Student: The target is a putative toxin-antitoxin system toxin component of the PIN family, from Actinomycetota.

Target sequence: MIKVCLDTNVFVSGIISPSGAPYEVLEAWRNREFVLLTSDEIITEVSKVLQYPKIKSAFSLTDEEIEKYVSLLSKYSQRTPGELKIDVIAEDPSDNMFLVCAVEGKADFIISGDNHLLQIGTYQGIQIVTPREFIKQLRP

Starting nanobody: QVQLVESGGGLVQPGRSLRLSCAASGYDIRYLEMAWYRQAPGKQRELVASIYIDSDADYADSVKGRFTISRDNGKNTVYLQMNSLKPEDTAVYYCNVLYTNYWGQGTQVTVSS

The predicted pose of the binder on its target:
């Protein structure tokens, strides 16, 4: 089964949007079409962004709903240790955590909406693709 | 609280250009897929262009090659660059958070001799 890491933008967009490619990626995960790789750092970042007023208030998310999403990520993903030192992305060093997660988990894909990650293209055999590109490959 | 505000519309001659802006407040467009729609008098509202979280875009066939959608996440603003305008492009243009009922009030574009 293919192993996939998602960046924060894909998680947040997929959670708050009722449709679109980020939403479809999360639905593919719910349907067990791939193994989702996460780390504690990634889950913390997703929780933090969902708490931003321009996300939480704009989409009427409750604390209870955010806790449920965090719980689902914690329970139904394969966790990686977050111990590797990777410093490829200088412009936004926090984005290196997705490379760490993907390398430690032996990911096939990183699905990203971030140009800094997408510009890498391929990292140690790991393909970095958009949600739309991933869905096209999953459903040719 | 939550608001999309379009600007940049006006009256222009055929062949000229306009740039529309959609300023968002209460949203963080970084995490959103955004769109421009238009509605000509007596017609249904139609999708003109959409922009995705990775900044990739789609266009209606009637505007492909002439219009460019873009975003500036730092300014929380979406743009529509409209080149080689035709009378058929005359419409009210609306900014939208794609897949939702969040709309701006619209800006009028009139292309006439």
């Amino acid at each position: 089964m293919i192993k996939v890491c998602l960046d924060t933008n894909v998680f947040v967009s997929g959670i708050i949007s009722p449709s679109g490619a980020p939403y479809e990626v999360l639905e593919a995960w719910r349907n067990r079409e791939f193994v989702l790789l996460t780390s504690d750092e990634i889950i913390t970042e997703v929780s933090k962004v969902l708490q931003y007023p321009k996300i939480k208030s704009a989409f009427s998310l409750t604390d209870e709903e955010i806790e449920k999403y965090v719980s689902l990520l914690s329970k139904y993903s394969q966790r990686t240790p977050g111990e590797l030192k990777i410093d490829v992305i200088a412009e936004d060093p926090s984005d290196n955590m997705f490379l760490v997660c993907a390398v430690e988990g032996k990911a096939d894909f990183i699905i990203s909406g971030d140009n800094h990650l997408l510009q890498i293209g391929t990292y140690q055999g790991i393909q970095i693709v958009t949600p739309r590109e991933f869905i096209k490959q999953l459903r040719p | 609280q939550v608001q999309l505000v379009e600007s940049g519309g006006g009256l222009v001659q055929p062949g000229r250009s306009l740039r529309l802006s959609c300023a968002a407040s209460g949203y963080d467009i970084r995490y959103l897929e955004m769109a421009w729609y238009r509605q000509a008098p007596g017609k249904q509202r139609e999708l003109v262009a959409s922009i995705y979280i990775d900044s990739d875009a789609d266009y209606a066939d009637s505007v492909k090659g002439r219009f460019t959608i873009s975003r500036d996440n730092g300014k929380n603003t979406v743009y529509l660059q409209m080149n080689s305008l035709k009378p058929e492009d005359t419409a009210v243009y609306y900014c939208n958070v794609l897949y939702t009922n969040y709309w701006g009030q619209g800006t009028q574009v009139t292309v006439s001799s």

Tutor: The structures and binding effects we discuss are all inferred by computation, not observed.

Student: Numbering each chain sequentially, what does threonine in place of the binder's Arg30 do?

Tutor: It is predicted to weaken binding greatly, leaving no reliable pose. Arg30, in CDR1, only grazes target Asn9, so its contacts don't explain the loss.

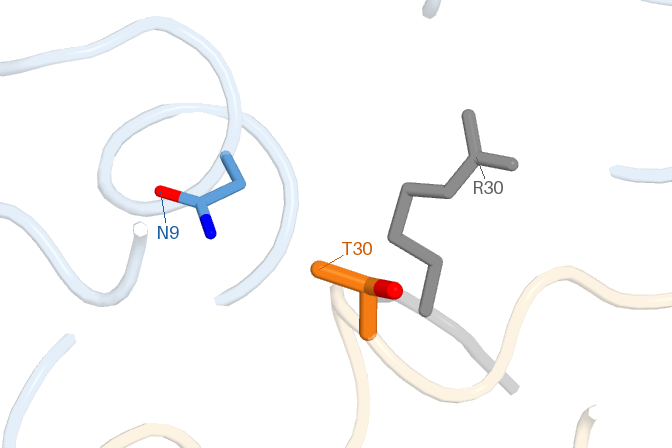
Threonine in place of Arg30 near target Asn9, with the old side chain gray, the new one orange and target residues blue. The close-ups each come from a single predicted structure, whose polar contacts are dashed; the discussion ignores those that don't recur across predictions.

Student: What about leucine in place of Tyr52, serine in place of Asp54 and alanine in place of Asp58?

Tutor: Predicted affinity is far lower, and the placement becomes uncertain. In the baseline, these CDR2 residues work side by side: Tyr52 packs against target Arg132, Asp58 forms a salt bridge with it, and Asp54 meets target Gly113 and Thr130. No single mutation can take the blame.

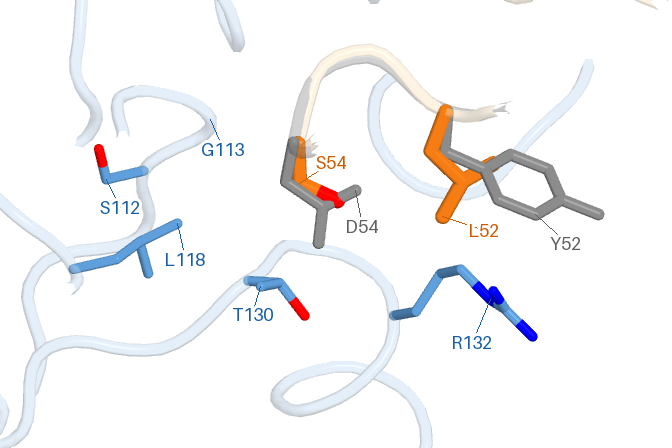
Leucine at 52 and serine at 54, overlaid on the baseline pose near target Gly113, Thr130 and Arg132.

Student: And glycine in place of Asp58, alone?

Tutor: This mutant falls far behind in the prediction, without a dependable pose. Glycine has no side chain to pair with the positive charge of target Arg132, which suggests the salt bridge matters.

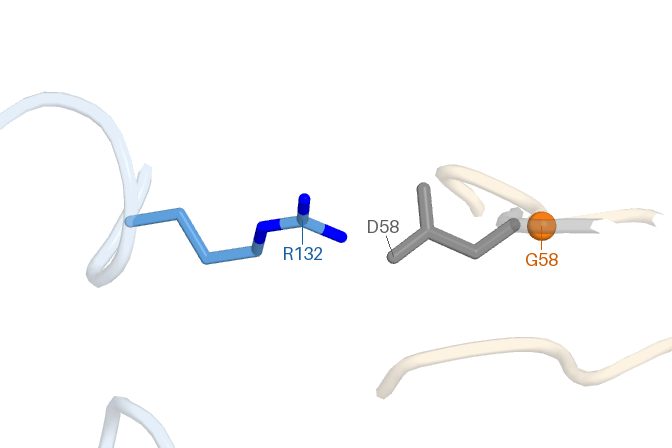
Glycine in place of Asp58, beside target Arg132.

Student: Glycine in place of the binder's Tyr52?

Tutor: The calculation strongly disfavors it and cannot place the binder confidently. An aromatic ring offers a broad surface for an arginine to lie against, so target Arg132 probably needs that packing as well as a charged partner.

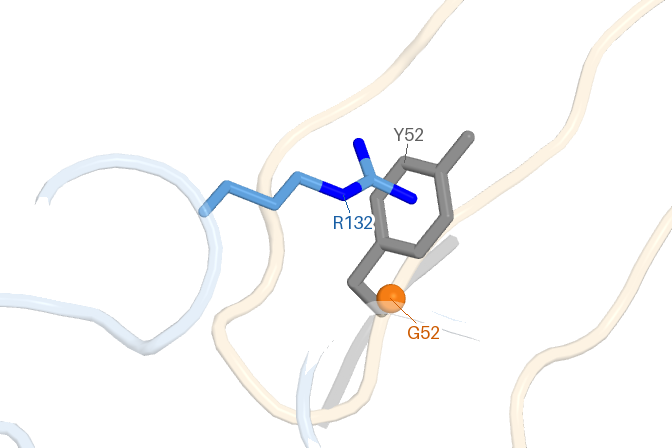
Glycine in place of Tyr52, beside target Arg132.

Student: How does proline in place of Ile53 fare?

Tutor: It is predicted to bind far more weakly, with no settled pose. Ile53 reaches from CDR2 to target Asn9, Val10, Ser13, Pro22 and Gly113. Proline has less reach and restricts the backbone, either of which could spoil that fit.

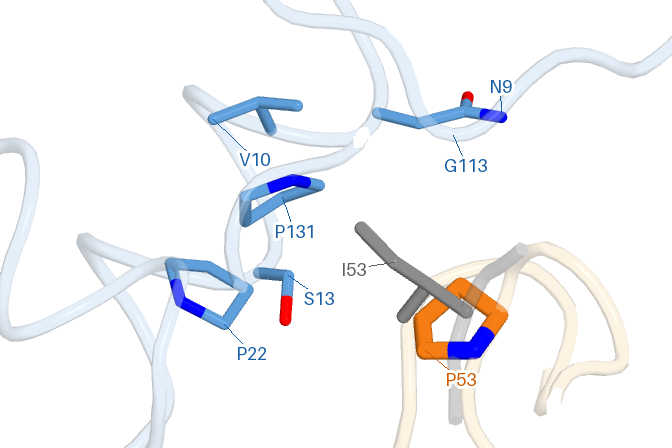
Proline in place of Ile53, overlaid on the baseline pose near target Asn9, Val10, Ser13 and Pro22.

Student: What happens with glutamate in place of Asp54?

Tutor: Predicted affinity drops sharply, and no clear pose emerges. The charge is unchanged, so the extra length may be hard to accommodate against target Gly113 and Thr130.

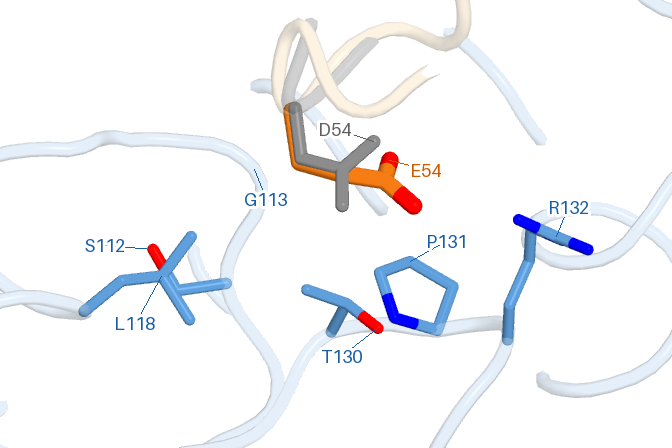
Glutamate in place of Asp54, near target Gly113 and Thr130.

Student: Suppose we put tryptophan in place of Tyr27, leucine in place of Ile53 and asparagine in place of Asp54.

Tutor: That is predicted to strengthen binding greatly, and it becomes the baseline. In CDR1, Trp27 keeps tyrosine's contacts with target Ala58 and Phe59. Leu53 holds target Val10, Ser13 and Pro22 but loses Asn9 and Gly113. Asn54 retains target Gly113 and Thr130, adds Leu118, and makes a hydrogen bond involving the backbone with Asn115. The binder's Glu33 also gains a contact with target Pro22.

A neutral amide can donate hydrogen bonds and may suit a leucine neighbor better than a charge does, but this mutant cannot separate the three mutations.

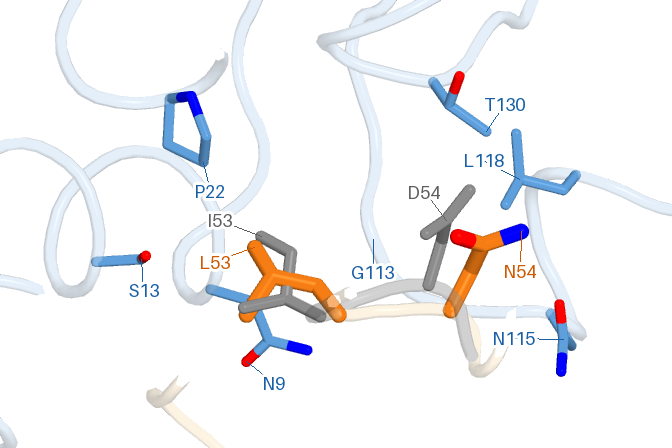
Leucine at 53 and asparagine at 54, near target Ser13, Pro22, Gly113, Asn115 and Leu118.

Student: What of alanine in place of Glu33?

Tutor: It comes out far behind in the prediction, with no trustworthy pose. Alanine is probably too short to reproduce this CDR1 residue's packing against target Pro22, though one contact hardly explains so large a loss.

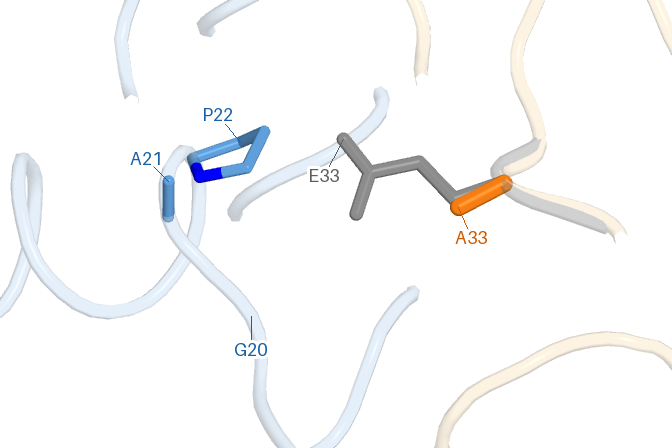
Alanine in place of Glu33, overlaid on the baseline pose near target Gly20, Ala21 and Pro22.

Student: And phenylalanine in place of Tyr31?

Tutor: It is predicted to bind more weakly. The ring, in CDR1, still packs against target Asn9, Val12, Val49 and Ile55, and the backbone hydrogen bond with Ser13 survives. The binder's Leu53, however, loses target Pro22. Tyrosine's hydroxyl may help seat the binder, although the contacts don't show how.

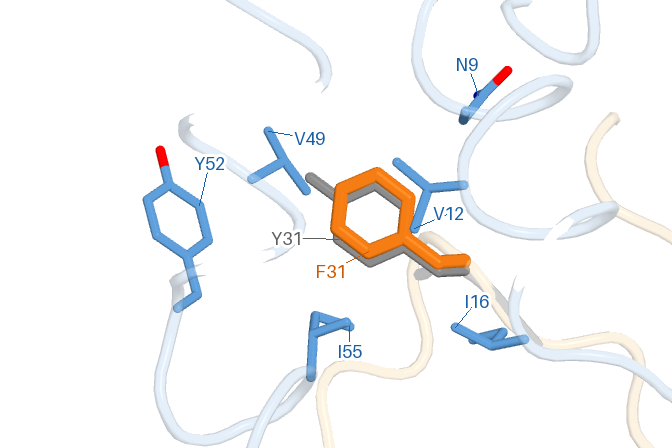
Phenylalanine in place of Tyr31, among target Asn9, Val12, Val49 and Ile55.

Student: How about histidine in place of Asn54, leucine in place of Tyr99 and serine in place of Tyr102?

Tutor: The combination is heavily disfavored by the calculation, and its pose is unresolved. Histidine brings a bulkier group to the site by target Asn115. CDR3 also loses two rings: Tyr99 lies along target Pro18, Ser19 and Gly20, while Tyr102 only brushes Ala58. Any of these mutations could contribute.

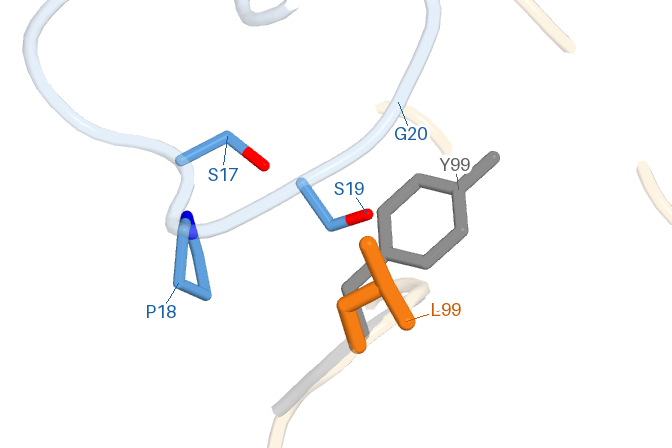
Leucine in place of Tyr99, overlaid on the baseline pose near target Pro18, Ser19 and Gly20.

Student: What does proline in place of Leu53 do?

Tutor: Predicted affinity is much lower, with no convincing placement. Proline has now been disfavored against both isoleucine and leucine, suggesting that the patch around target Val10, Ser13 and Pro22 suits a projecting, branched hydrophobic side chain.

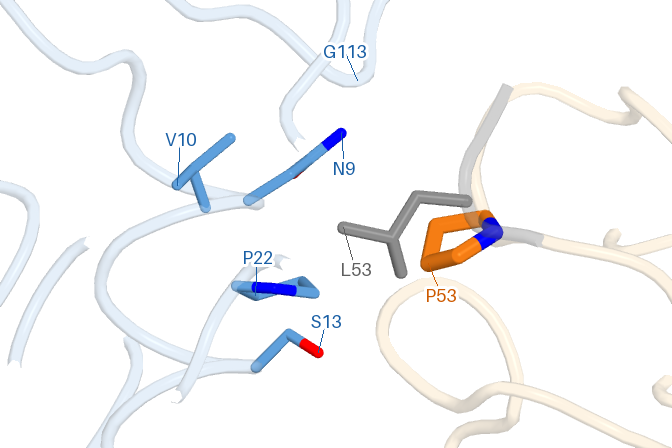
Proline in place of Leu53, overlaid on the baseline pose near target Val10, Ser13 and Pro22.

Student: Alanine in place of Thr100?

Tutor: It is predicted to weaken binding substantially. Thr100, in CDR3, makes only faint contact with target Pro18, and alanine does the same with Ser19. But neighboring Tyr99 loses target Pro18 and Gly20, even as the binder's Leu32 gains Ile16. Threonine may therefore help hold Tyr99 in position.

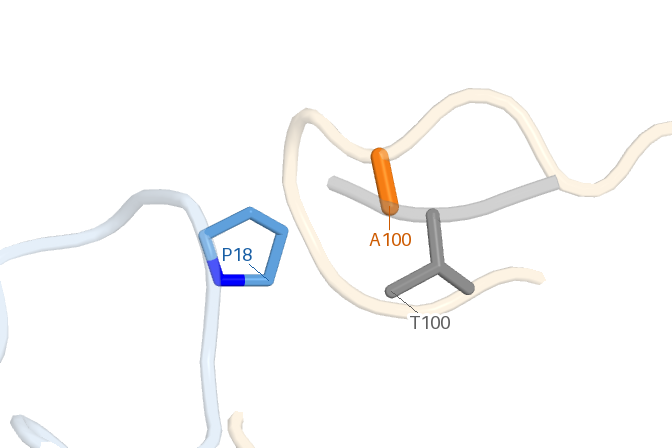
Alanine in place of Thr100, near target Pro18.

Student: What about asparagine in place of Asp28, lysine in place of Tyr52 and histidine in place of Tyr99?

Tutor: The mutant is predicted to bind much more weakly and has no reliable pose. It removes a CDR1 negative charge beside target Lys54, puts a positive one by target Arg132, and shrinks the ring facing target Pro18 through Gly20. Each is a plausible cost, but their shares are unknown.

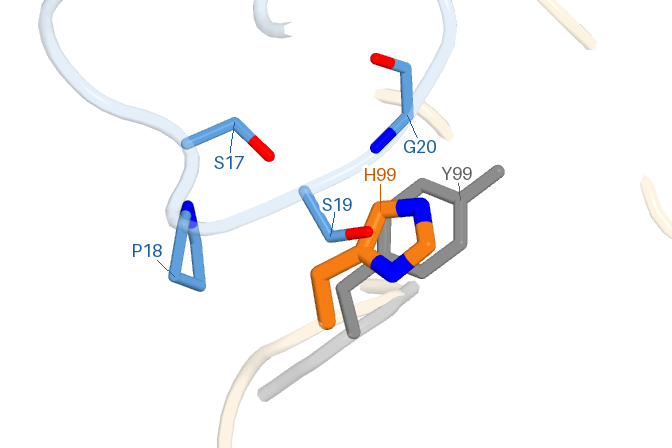
Histidine in place of Tyr99, overlaid on the baseline pose near target Pro18, Ser19 and Gly20.

Student: And glycine in place of Asp28, threonine in place of Tyr31 and methionine in place of Leu32?

Tutor: These land far behind in the prediction, leaving the placement in doubt. In the baseline, Asp28 meets target Lys54, Tyr31 fills the space by Val12, Val49 and Ile55, and Leu32 touches Phe59. Losing the large ring is a plausible cause, though all three CDR1 residues change together.

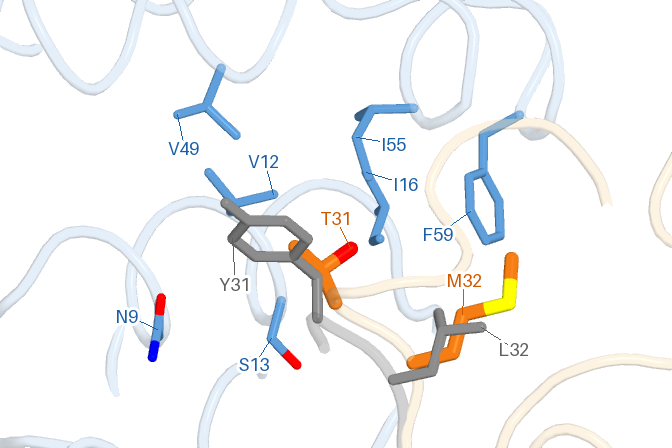
Threonine at 31 and methionine at 32, overlaid on the baseline pose near target Val12, Val49, Ile55 and Phe59.

Student: How does tryptophan in place of Asp58 fare?

Tutor: Predicted affinity falls steeply. The salt bridge to target Arg132 disappears, tryptophan finds no lasting contact, and the binder shifts. With glycine also disfavored, the likely requirement here is negative charge.

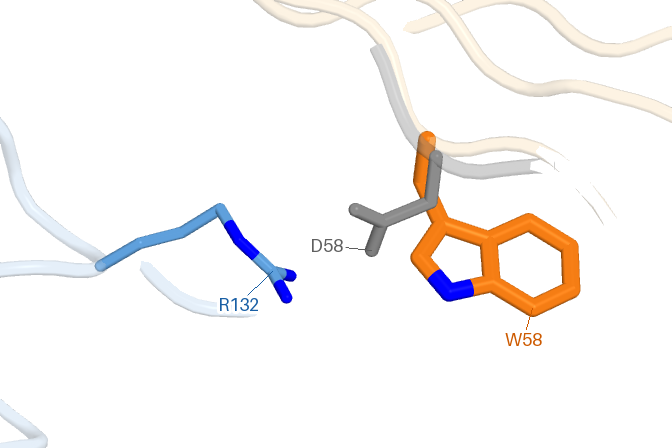
Tryptophan in place of Asp58, near target Arg132.

Student: Suppose we have asparagine in place of Trp27, methionine in place of Tyr31 and glutamine in place of Tyr52.

Tutor: The calculation strongly disfavors that and yields no dependable pose. Three rings vanish at once, from beside target Phe59, Val49 and Arg132 respectively. The replacements probably cannot match their broad packing surfaces, but we can't apportion the loss.

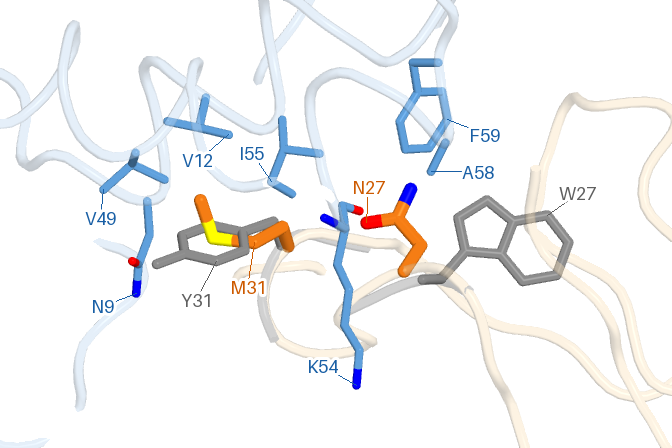
Asparagine at 27 and methionine at 31, overlaid on the baseline pose near target Val49, Ile55, Ala58 and Phe59.

Student: What does tyrosine in place of Trp27 do?

Tutor: It is predicted to bind more tightly and becomes the baseline. Tyrosine keeps the contacts with target Ala58 and Phe59, while the binder's Leu32 gains target Ile16 and Tyr102 gains Phe59. The smaller ring may let its neighbors settle closer. Since this restores the starting residue, the earlier gain belongs to the mutations at 53 and 54, singly or together.

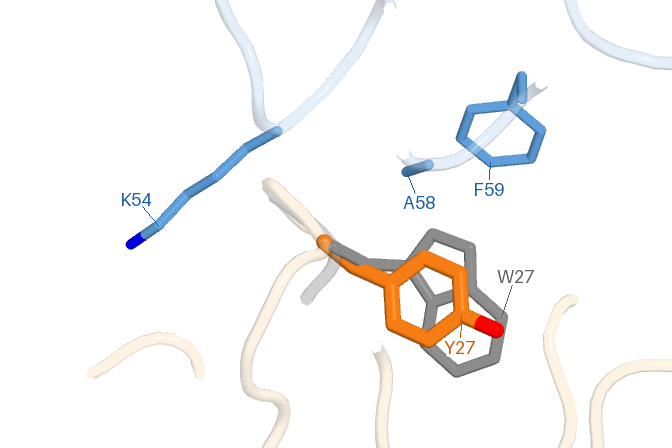
Tyrosine in place of Trp27, near target Lys54, Ala58 and Phe59.

Student: Which design is best overall?

Tutor: This baseline, with leucine in place of Ile53 and asparagine in place of Asp54. It is predicted to bind far more tightly than the start, with a confidently modelled interface.

Final sequence: QVQLVESGGGLVQPGRSLRLSCAASGYDIRYLEMAWYRQAPGKQRELVASIYLNSDADYADSVKGRFTISRDNGKNTVYLQMNSLKPEDTAVYYCNVLYTNYWGQGTQVTVSS

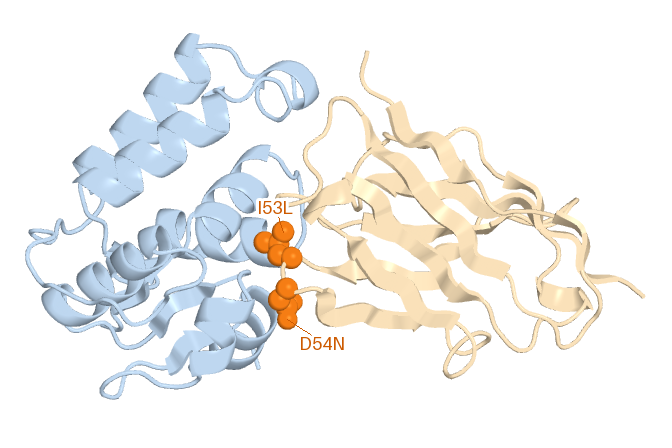
The final complex, with the target pale blue, the binder pale orange and side chains that differ from the start as orange spheres.

Student: So what does this target want from a binder?

Tutor: In CDR1, the predictions favor tyrosine over tryptophan at 27, against target Ala58 and Phe59, and tyrosine over phenylalanine at 31, by Val12, Val49 and Ile55. They also favor keeping Glu33 against target Pro22, and Arg30 for unclear reasons.

In CDR2, they favor leucine at 53, against target Val10, Ser13 and Pro22, paired with asparagine at 54, by Asn115 and Leu118. Target Arg132 is best met by the ring of binder Tyr52 and the charge of Asp58. In CDR3, Tyr99 covers target Pro18 through Gly20, apparently supported by Thr100, though Tyr99 is never mutated alone.

The predictions argue against proline at 53, glutamate at 54, stripping the ring from 52 or the acid from 58, and assuming that a residue with little target contact is free to change.